# Fitting a nanobody to an ankyrin repeat surface

How can one binder suit a surface where acids, aromatic rings and greasy side chains lie close together? This site on an Actinoplanes ankyrin repeat domain-containing protein presents all three, across helices and loops.

Target: MGDAYLAHHAVEMGDLESLREEIANGADIEAVLGNISLLQHALDVEISGIHGGHGMHVDLTALVLAAGADPFRKTGWNEISAVEMAEEGGHWLAVALFRAWGHRDS

Starting nanobody: QVQLVESGGSLVQPGGSLRLSCAASGRTSGIFAMGWFRQAPGKEREFVAAINRSGVITNYADSAKGRFTLSRDNTKNTVYLQMNSLKPDDTAVYYCAATGFTPDADIVEFPSYWGQGTQVTVSS

Predicted complex (target, then binder):
């Protein structure tokens, strides 16, 4: 029963296949580990990659969002939402994704 | 291994400002968060502030809120603590700390790496 732990570890390693497997096995998508949600963890990895010159990628974030994570939930260290985190981190592709996601319900 | 080197500690007058720096070297790719602690004479080391590697997620102790700002301005391997409106109570050795990601990780309680410290003295 470490599915949330393994999902967070997959995100940390950038391992999409392991992340997809843990989601399929019923990992708690909203679990907060290390004071960070799975969606915040995905953004953290992607934003760090942008700042490190590894390009802008949204695959981890997209997979976690598709699994049902709430991008508007405020949680973690400073009670920031994934949308706010993406905006402040300069991850404009994730921001566009979140806005498109929100509009599909309206 | 990760090595943390602090700099910028100095003597300043009350109400003054000071900027501390912490440069990380070694196997820095595993660093999830960096932060600052301080220890005044005769007191226990206490948490001041932390920032995650993306630079977006921060945590400040109540004593630091509104006066101190933690940032990653030049590289993600270097963090800065901008300290404003300094008071005599801020006098302490300031230590840089860092941690990797684990499910139980909490830089406030379980930092993995420590710097040597830099002295900040706020006095007339």
């Amino acid at each position: 029963m470490g599915d949330a732990y393994l999902a967070h570890h997959a995100v940390e390693m950038g391992d999409l296949e392991s992340l997809r497997e843990e989601i399929a096995n019923g990992a708690d998508i909203e679990a907060v580990l290390g004071n960070i949600s799975l969606l915040q963890h995905a953004l953290d990895v992607e934003i760090s990659g942008i700042h490190g010159g590894h390009g802008m990628h949204v695959d981890l974030t997209a997979l976690v969002l598709a699994a049902g994570a709430d991008p508007f939930r405020k949680t973690g260290w400073n009670e920031i939402s994934a949308v706010e985190m993406a905006e402040e981190g300069g991850h404009w592709l994730a921001v566009a994704l979140f806005r498109a996601w929100g509009h599909r319900d309206s | 291994q990760v090595q943390l080197v602090e700099s910028g500690g100095s003597l300043v007058q009350p109400g003054g400002s000071l900027r501390l720096s912490c440069a990380a070297s070694g196997r820095t790719s595993g660093i999830f968060a960096m932060g600052w602690f301080r220890q005044a004479p005769g007191k226990e080391r206490e948490f001041v502030a932390a920032i995650n590697r993306s630079g977006v997620i921060t945590n400040y102790a109540d004593s630091a809120k509104g006066r101190f700002t933690l940032s990653r301005d030049n590289t993600k391997n270097t963090v800065y603590l901008q300290m404003n409106s300094l008071k005599p109570d801020d006098t302490a050795v300031y230590y840089c700390a860092a941690t990797g990601f684990t499910p139980d990780a909490d830089i406030v309680e379980f930092p993995s790496y420590w710097g040597q410290g830099t002295q900040v003295t706020v006095s007339s």

Every structure here is modelled, and every verdict on binding is a prediction drawn from those models, not a measurement. Numbering is sequential along each chain, not by an antibody scheme. Each candidate mutates the template, the best nanobody so far, and is compared with it.

## CDR3 and its neighbours

Candidate 1 makes A105N in CDR3, where Ala105 grazes target Gly34. Would this variant lose grip?

Prediction: No, its grip stays about the same. Asn105 also only brushes Gly34, suggesting a peripheral position. The template stays.

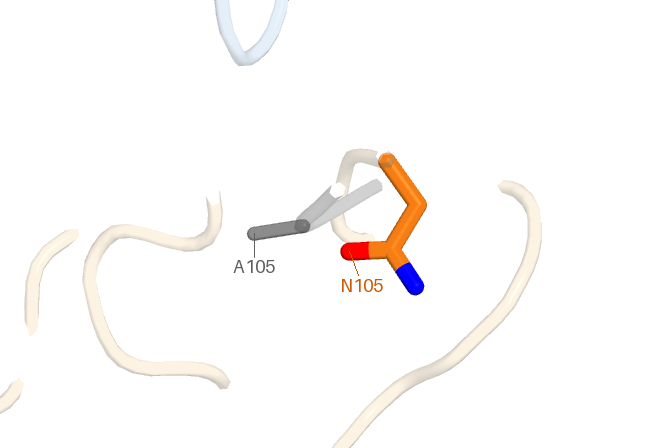
A105N, with the old side chain gray and the new orange; target residues, blue in other close-ups, are too distant to draw. Here and below, any dashes link polar atoms that lie close in one sampled model; the description keeps to bonds found in a majority of the models.

Candidate 2 makes F101K, replacing a CDR3 ring lying against target His8 and His41. Stronger binder, weaker binder, or no change?

Prediction: Weaker binder. Lys101 finds no steady contact, probably because a flexible, charged chain covers the histidines poorly. Phe101 stays.

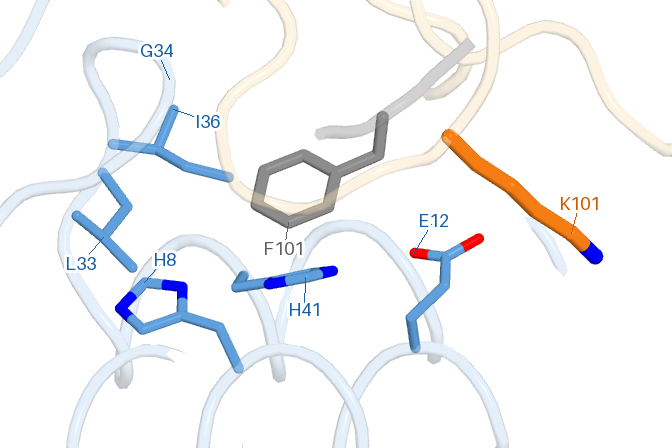
F101K beside target His8 and His41.

Candidate 3 combines I57L, P103M and E109R. In CDR2, Ile57 touches target Ile36, Trp77 and Met85; in CDR3, Pro103 meets target Tyr5 and Glu109 has no steady partner. Is binding worse or better?

Prediction: Better, and this becomes the template. Leu57 keeps Trp77 and Met85, Met103 keeps Tyr5, and Arg109 remains unengaged. Binder Phe101 picks up Ile36. These contacts do not reveal which mutation helps.

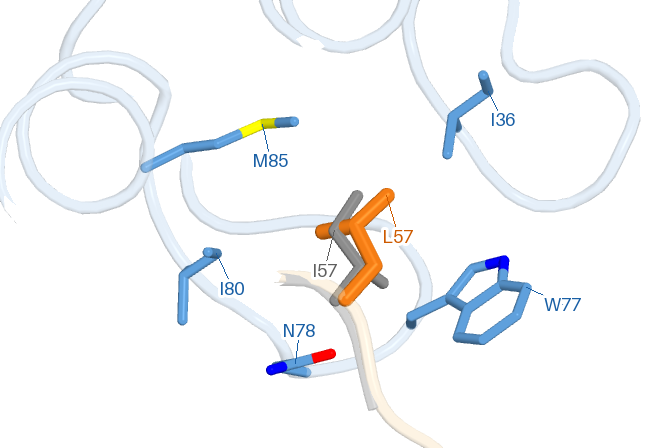
I57L among target Ile36, Trp77 and Met85.

## CDR1 and CDR2 at the acidic patch

Candidate 4 makes R53Y in CDR2. Arg53 forms salt bridges with target Glu12 and Asp44 and touches Ser48. How would you characterise the outcome?

Prediction: Greatly impaired binding, so the template stays. Tyr53 retains only Ser48. The salt bridges vanish, but that need not be the cause: a bulky, rigid ring may simply fit this polar spot badly.

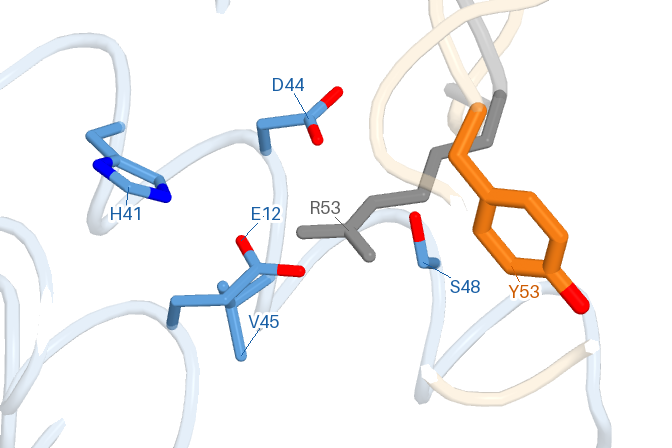
R53Y near target Glu12, Asp44 and Ser48.

Candidate 5 combines F32N, I51P and R53K. Phe32 in CDR1 rests on target Ile36, Ile51 grazes target Trp77, and Arg53 pairs with both acids. Briefly, what does this do to binding?

Prediction: Impairs it severely, and nothing is kept. The nanobody cannot be placed reliably, so its contacts cannot be read. Proline might distort the start of CDR2, but no mutation is isolated.

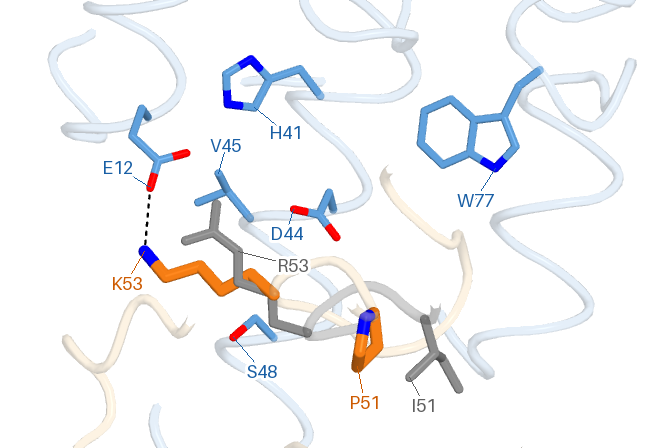
R53K and I51P with target Glu12, Asp44 and Trp77.

Candidate 6 combines F32L, A33T and S54T. Phe32 meets target Ile36, Ala33 meets target Trp77, and Ser54 sits against target Asp44 and Ile47. What happens to binding?

Prediction: It gets much weaker, and the template stands. Leu32 loses Ile36, Thr33 keeps Trp77, and Thr54 trades Asp44 for Ser48. Either lost contact could contribute.

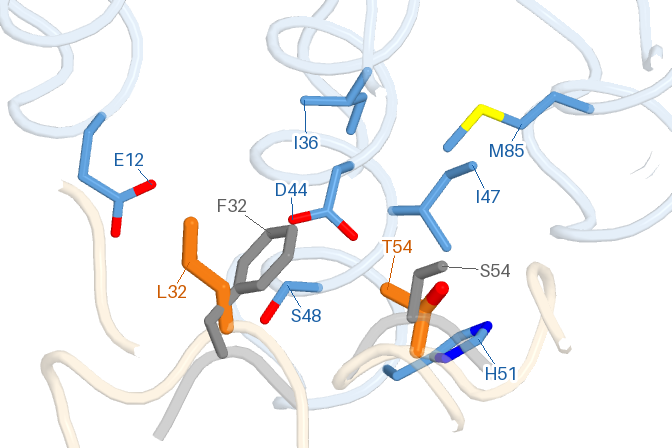
S54T and F32L with target Ile36, Asp44 and Ile47.

## Around the target's Trp77 loop and Ile36

Candidate 7 makes T58H in CDR2, where Thr58 skims target Trp77 and Asn78. Would this variant lose grip?

Prediction: No, its grip is essentially unchanged. His58 lies against Asn78 and forms a backbone hydrogen bond to it, a kind of bond that needs no particular side chain. Thr58 stays.

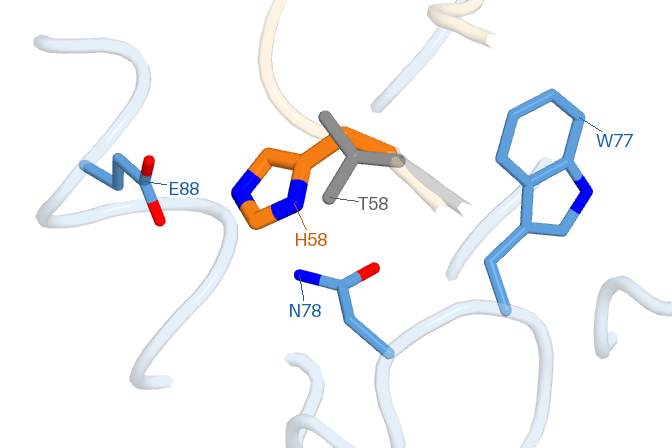
T58H beside target Trp77 and Asn78.

Candidate 8 pairs N52Q with V56N in CDR2. Asn52 hydrogen-bonds to target Asp44 and touches Trp77. Val56 contacts target Met85 and Glu88, with a backbone bond to Asn78. Stronger binder, weaker binder, or no change?

Prediction: A much weaker binder, which is dropped. Gln52 keeps its partners and adds target Ile36, while Asn56 loses Glu88. Glutamine's length or the polarity at 56 may be costly, but the contacts do not settle it.

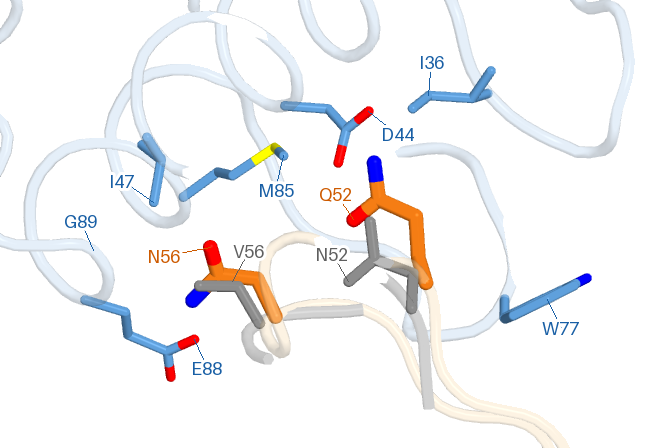
V56N and N52Q with target Asp44, Trp77, Met85 and Glu88.

Candidate 9 makes V56I, enlarging the same valine beside target Met85 and Glu88. Is binding worse or better?

Prediction: Neither, so Val56 stays. Ile56 adds target Ile47 and Gly89, but binder Ser54 loses its packing against Asp44 and Ile47. The gains and losses may cancel.

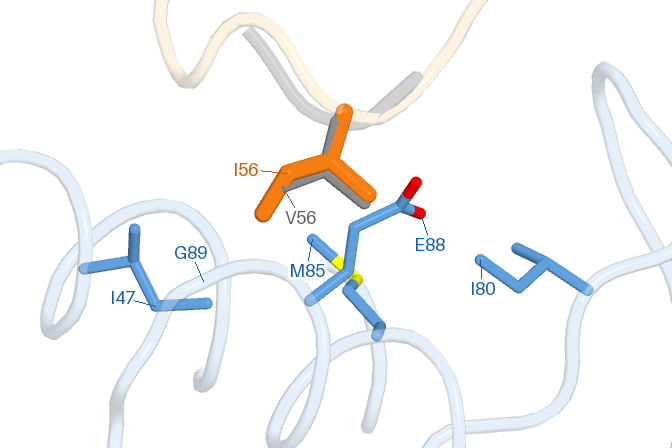
V56I among target Ile47, Met85, Glu88 and Gly89.

Candidate 10 pairs S54R with N59I. Ser54 adjoins target Asp44 and Ile47, while Asn59 just reaches target Trp77. How would you characterise the outcome?

Prediction: Impaired binding, and neither is kept. Arg54 forms salt bridges with target Glu12 and Asp44, and Ile59 meets Trp77 and Asn78. However, the nanobody shifts and its Arg53 loses Asp44, so the new contacts may come at the expense of the existing fit.

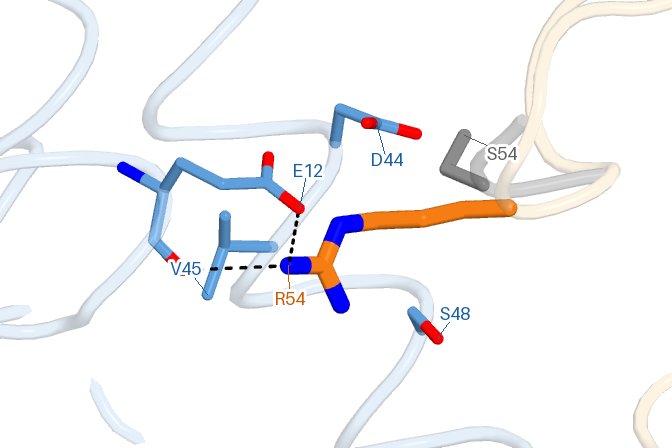
S54R near target Glu12 and Asp44, with the old binder laid onto the new pose.

Candidate 11 makes F32Q, exchanging the CDR1 ring on target Ile36 for an amide. Briefly, what does this do to binding?

Prediction: Impairs it greatly, so Phe32 stays. Gln32 hydrogen-bonds to target Glu12 but leaves Ile36. A polar bond that competes with water apparently cannot replace the ring's nonpolar packing.

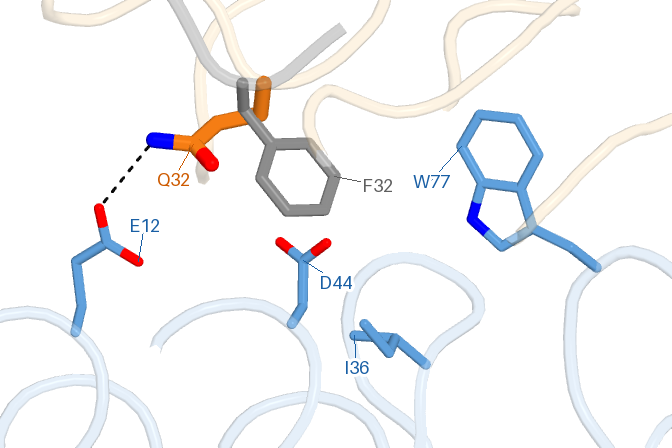
F32Q with target Glu12 and Ile36.

Candidate 12 pairs N52I with L57F. Asn52 hydrogen-bonds to target Asp44 and touches Trp77; Leu57 contacts target Trp77 and Met85. What happens to binding?

Prediction: It improves, giving a new template. Ile52 gives up the hydrogen bond but fits against target Ile36, Asp44 and Trp77. Phe57 keeps leucine's partners and adds target Ile36, Gln40, Gly76, Asn78 and Ile80. Fuller nonpolar packing is the likely benefit, though the credit cannot be divided.

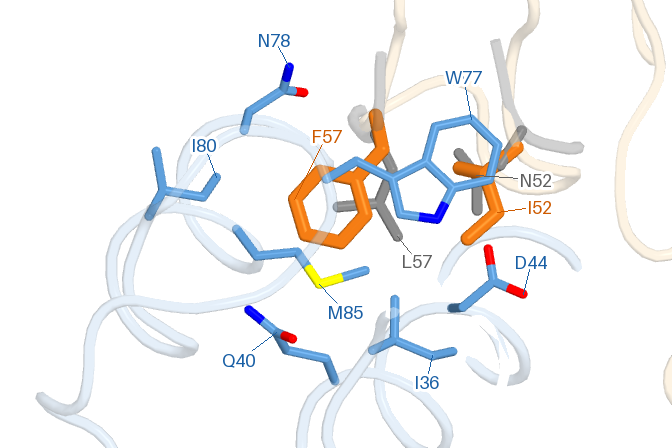
L57F and N52I among target Ile36, Asp44, Trp77 and Met85.

## Along the target's helices

Candidate 13 combines T58L, T102W and M103W. Thr58 now has a backbone bond to target Asn78. In CDR3, Thr102 grazes target Tyr5 and Met103 rests on it. Would this variant lose grip?

Prediction: Yes, its grip loosens greatly, and the template stays. Trp102 spreads across target Tyr5, His8, His9, Glu12, Leu33 and His41, while Leu58 and Trp103 keep their partners. Binder Ile52, Arg53 and Phe57 all shed contacts, so added CDR3 bulk may unseat CDR2.

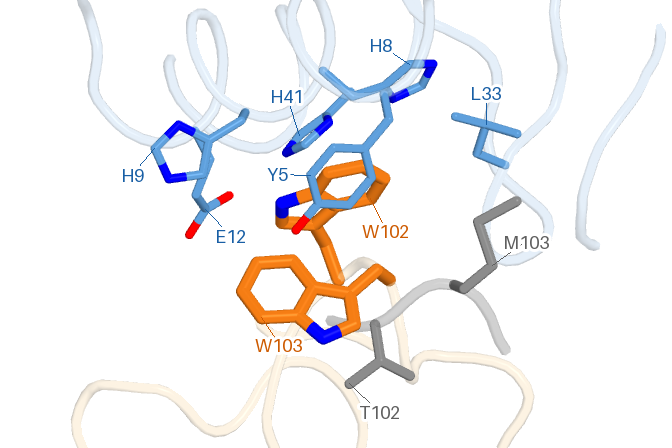
T102W and M103W near target Tyr5, His8 and His41, with the old binder laid onto the new pose.

Candidate 14 combines F32I, F101L and A105Q. Phe32 touches target Ile36; Phe101 spans target Tyr5, His8, Glu12, Leu33 and His41; Ala105 brushes target Gly34. Stronger binder, weaker binder, or no change?

Prediction: A far weaker binder, also dropped. Ile32 loses Ile36, and Leu101 gains target His9 but loses Leu33 and His41. Gln105 bonds to Gly34, backbone to backbone. Removing both rings probably outweighs those additions.

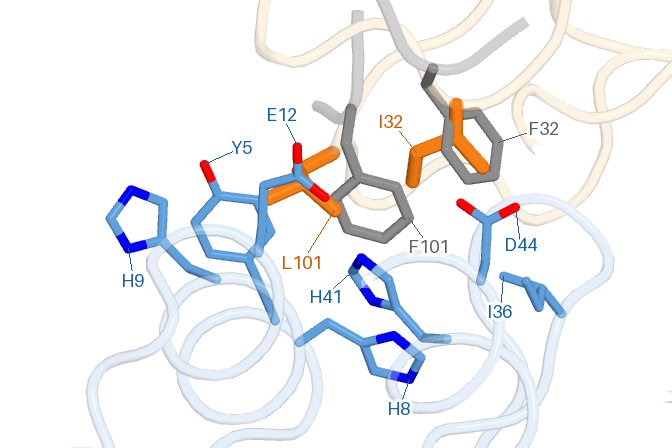
F101L and F32I with target His8, Ile36 and His41.

Candidate 15 combines G30Y, S54T and F57I. Gly30 in CDR1 skims target Glu12, Ser54 hydrogen-bonds to target Asp44 through backbone and side chain, and Phe57 lines the target's Trp77 loop. Is binding worse or better?

Prediction: Much worse, and the template holds. Tyr30 finds no steady partner, Thr54 loses the backbone bond, and Ile57 loses target Ile36, Gly76 and Asn78. A poorer CDR2 fit is plausible, though losing glycine's flexibility could matter too.

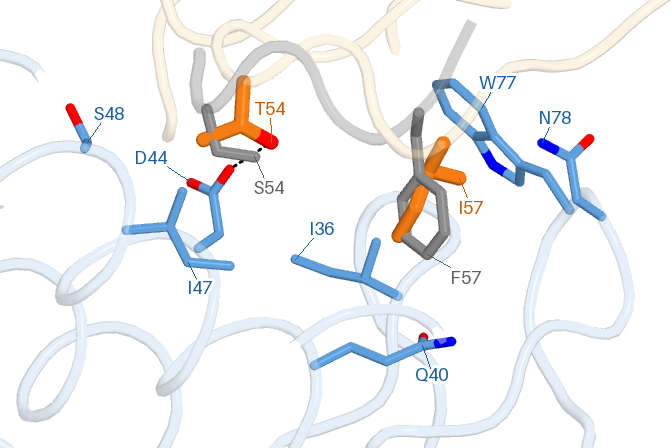
F57I and S54T with target Ile36, Asp44 and Trp77.

Candidate 16 makes R53S. Arg53 still forms salt bridges with target Glu12 and Asp44 and touches Ser48. How would you characterise the outcome?

Prediction: Improved binding, and the mutation is kept. Ser53 hydrogen-bonds to Ser48, and binder Ser54 gains a backbone bond to target His51. In the nanobody framework, Asn74 bonds to the backbone of target Ser48 and Thr75 meets target Gly52. A small side chain probably lets this flank settle closer, repaying the lost salt bridges.

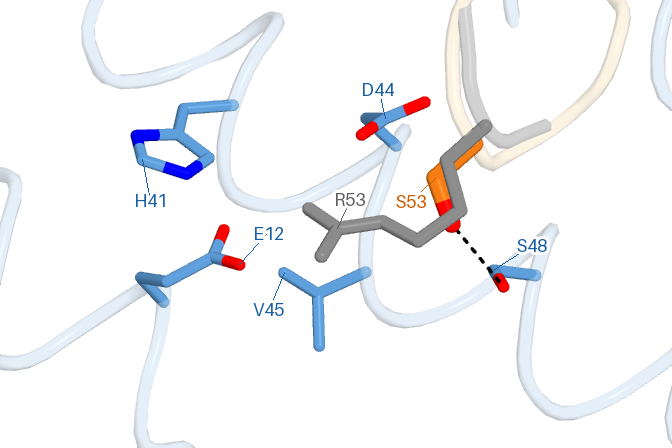
R53S near target Glu12, Asp44 and Ser48.

## What this target wants

The best design is candidate 16, predicted to bind far better than the start, with a confidently modelled interface. It carries N52I, R53S, I57F, P103M and E109R.

Final nanobody: QVQLVESGGSLVQPGGSLRLSCAASGRTSGIFAMGWFRQAPGKEREFVAAIISSGVFTNYADSAKGRFTLSRDNTKNTVYLQMNSLKPDDTAVYYCAATGFTMDADIVRFPSYWGQGTQVTVSS

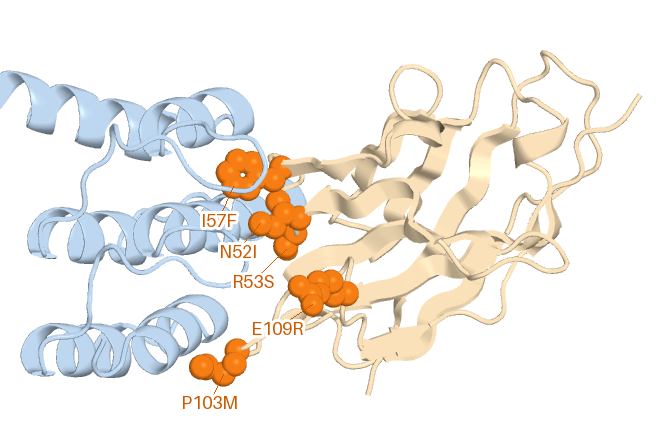
The final complex, with the target pale blue, the binder pale orange and side chains that differ from the start as orange spheres.

The predictions favor a nonpolar core around target Ile36, Trp77 and Met85, built from binder Ile52, Val56 and Phe57, with small Ala33 and Ala50 against the tryptophan. They also favor phenylalanine at binder position 32, over target Ile36, and at 101, against target His8 and His41. Binder Met103 covers target Tyr5, though its own contribution is untested.

Along target Asp44, Ser48 and His51, they favor small hydrogen-bonding residues, serine at both 53 and 54, with the nanobody framework joining in.

They disfavor replacing the rings at 32 and 101 or putting tyrosine at 53. Combinations that enlarge Ser54 or place tryptophans at 102 and 103 also fare poorly. Extra contacts and salt bridges appear worthwhile only when the rest of the interface stays well seated.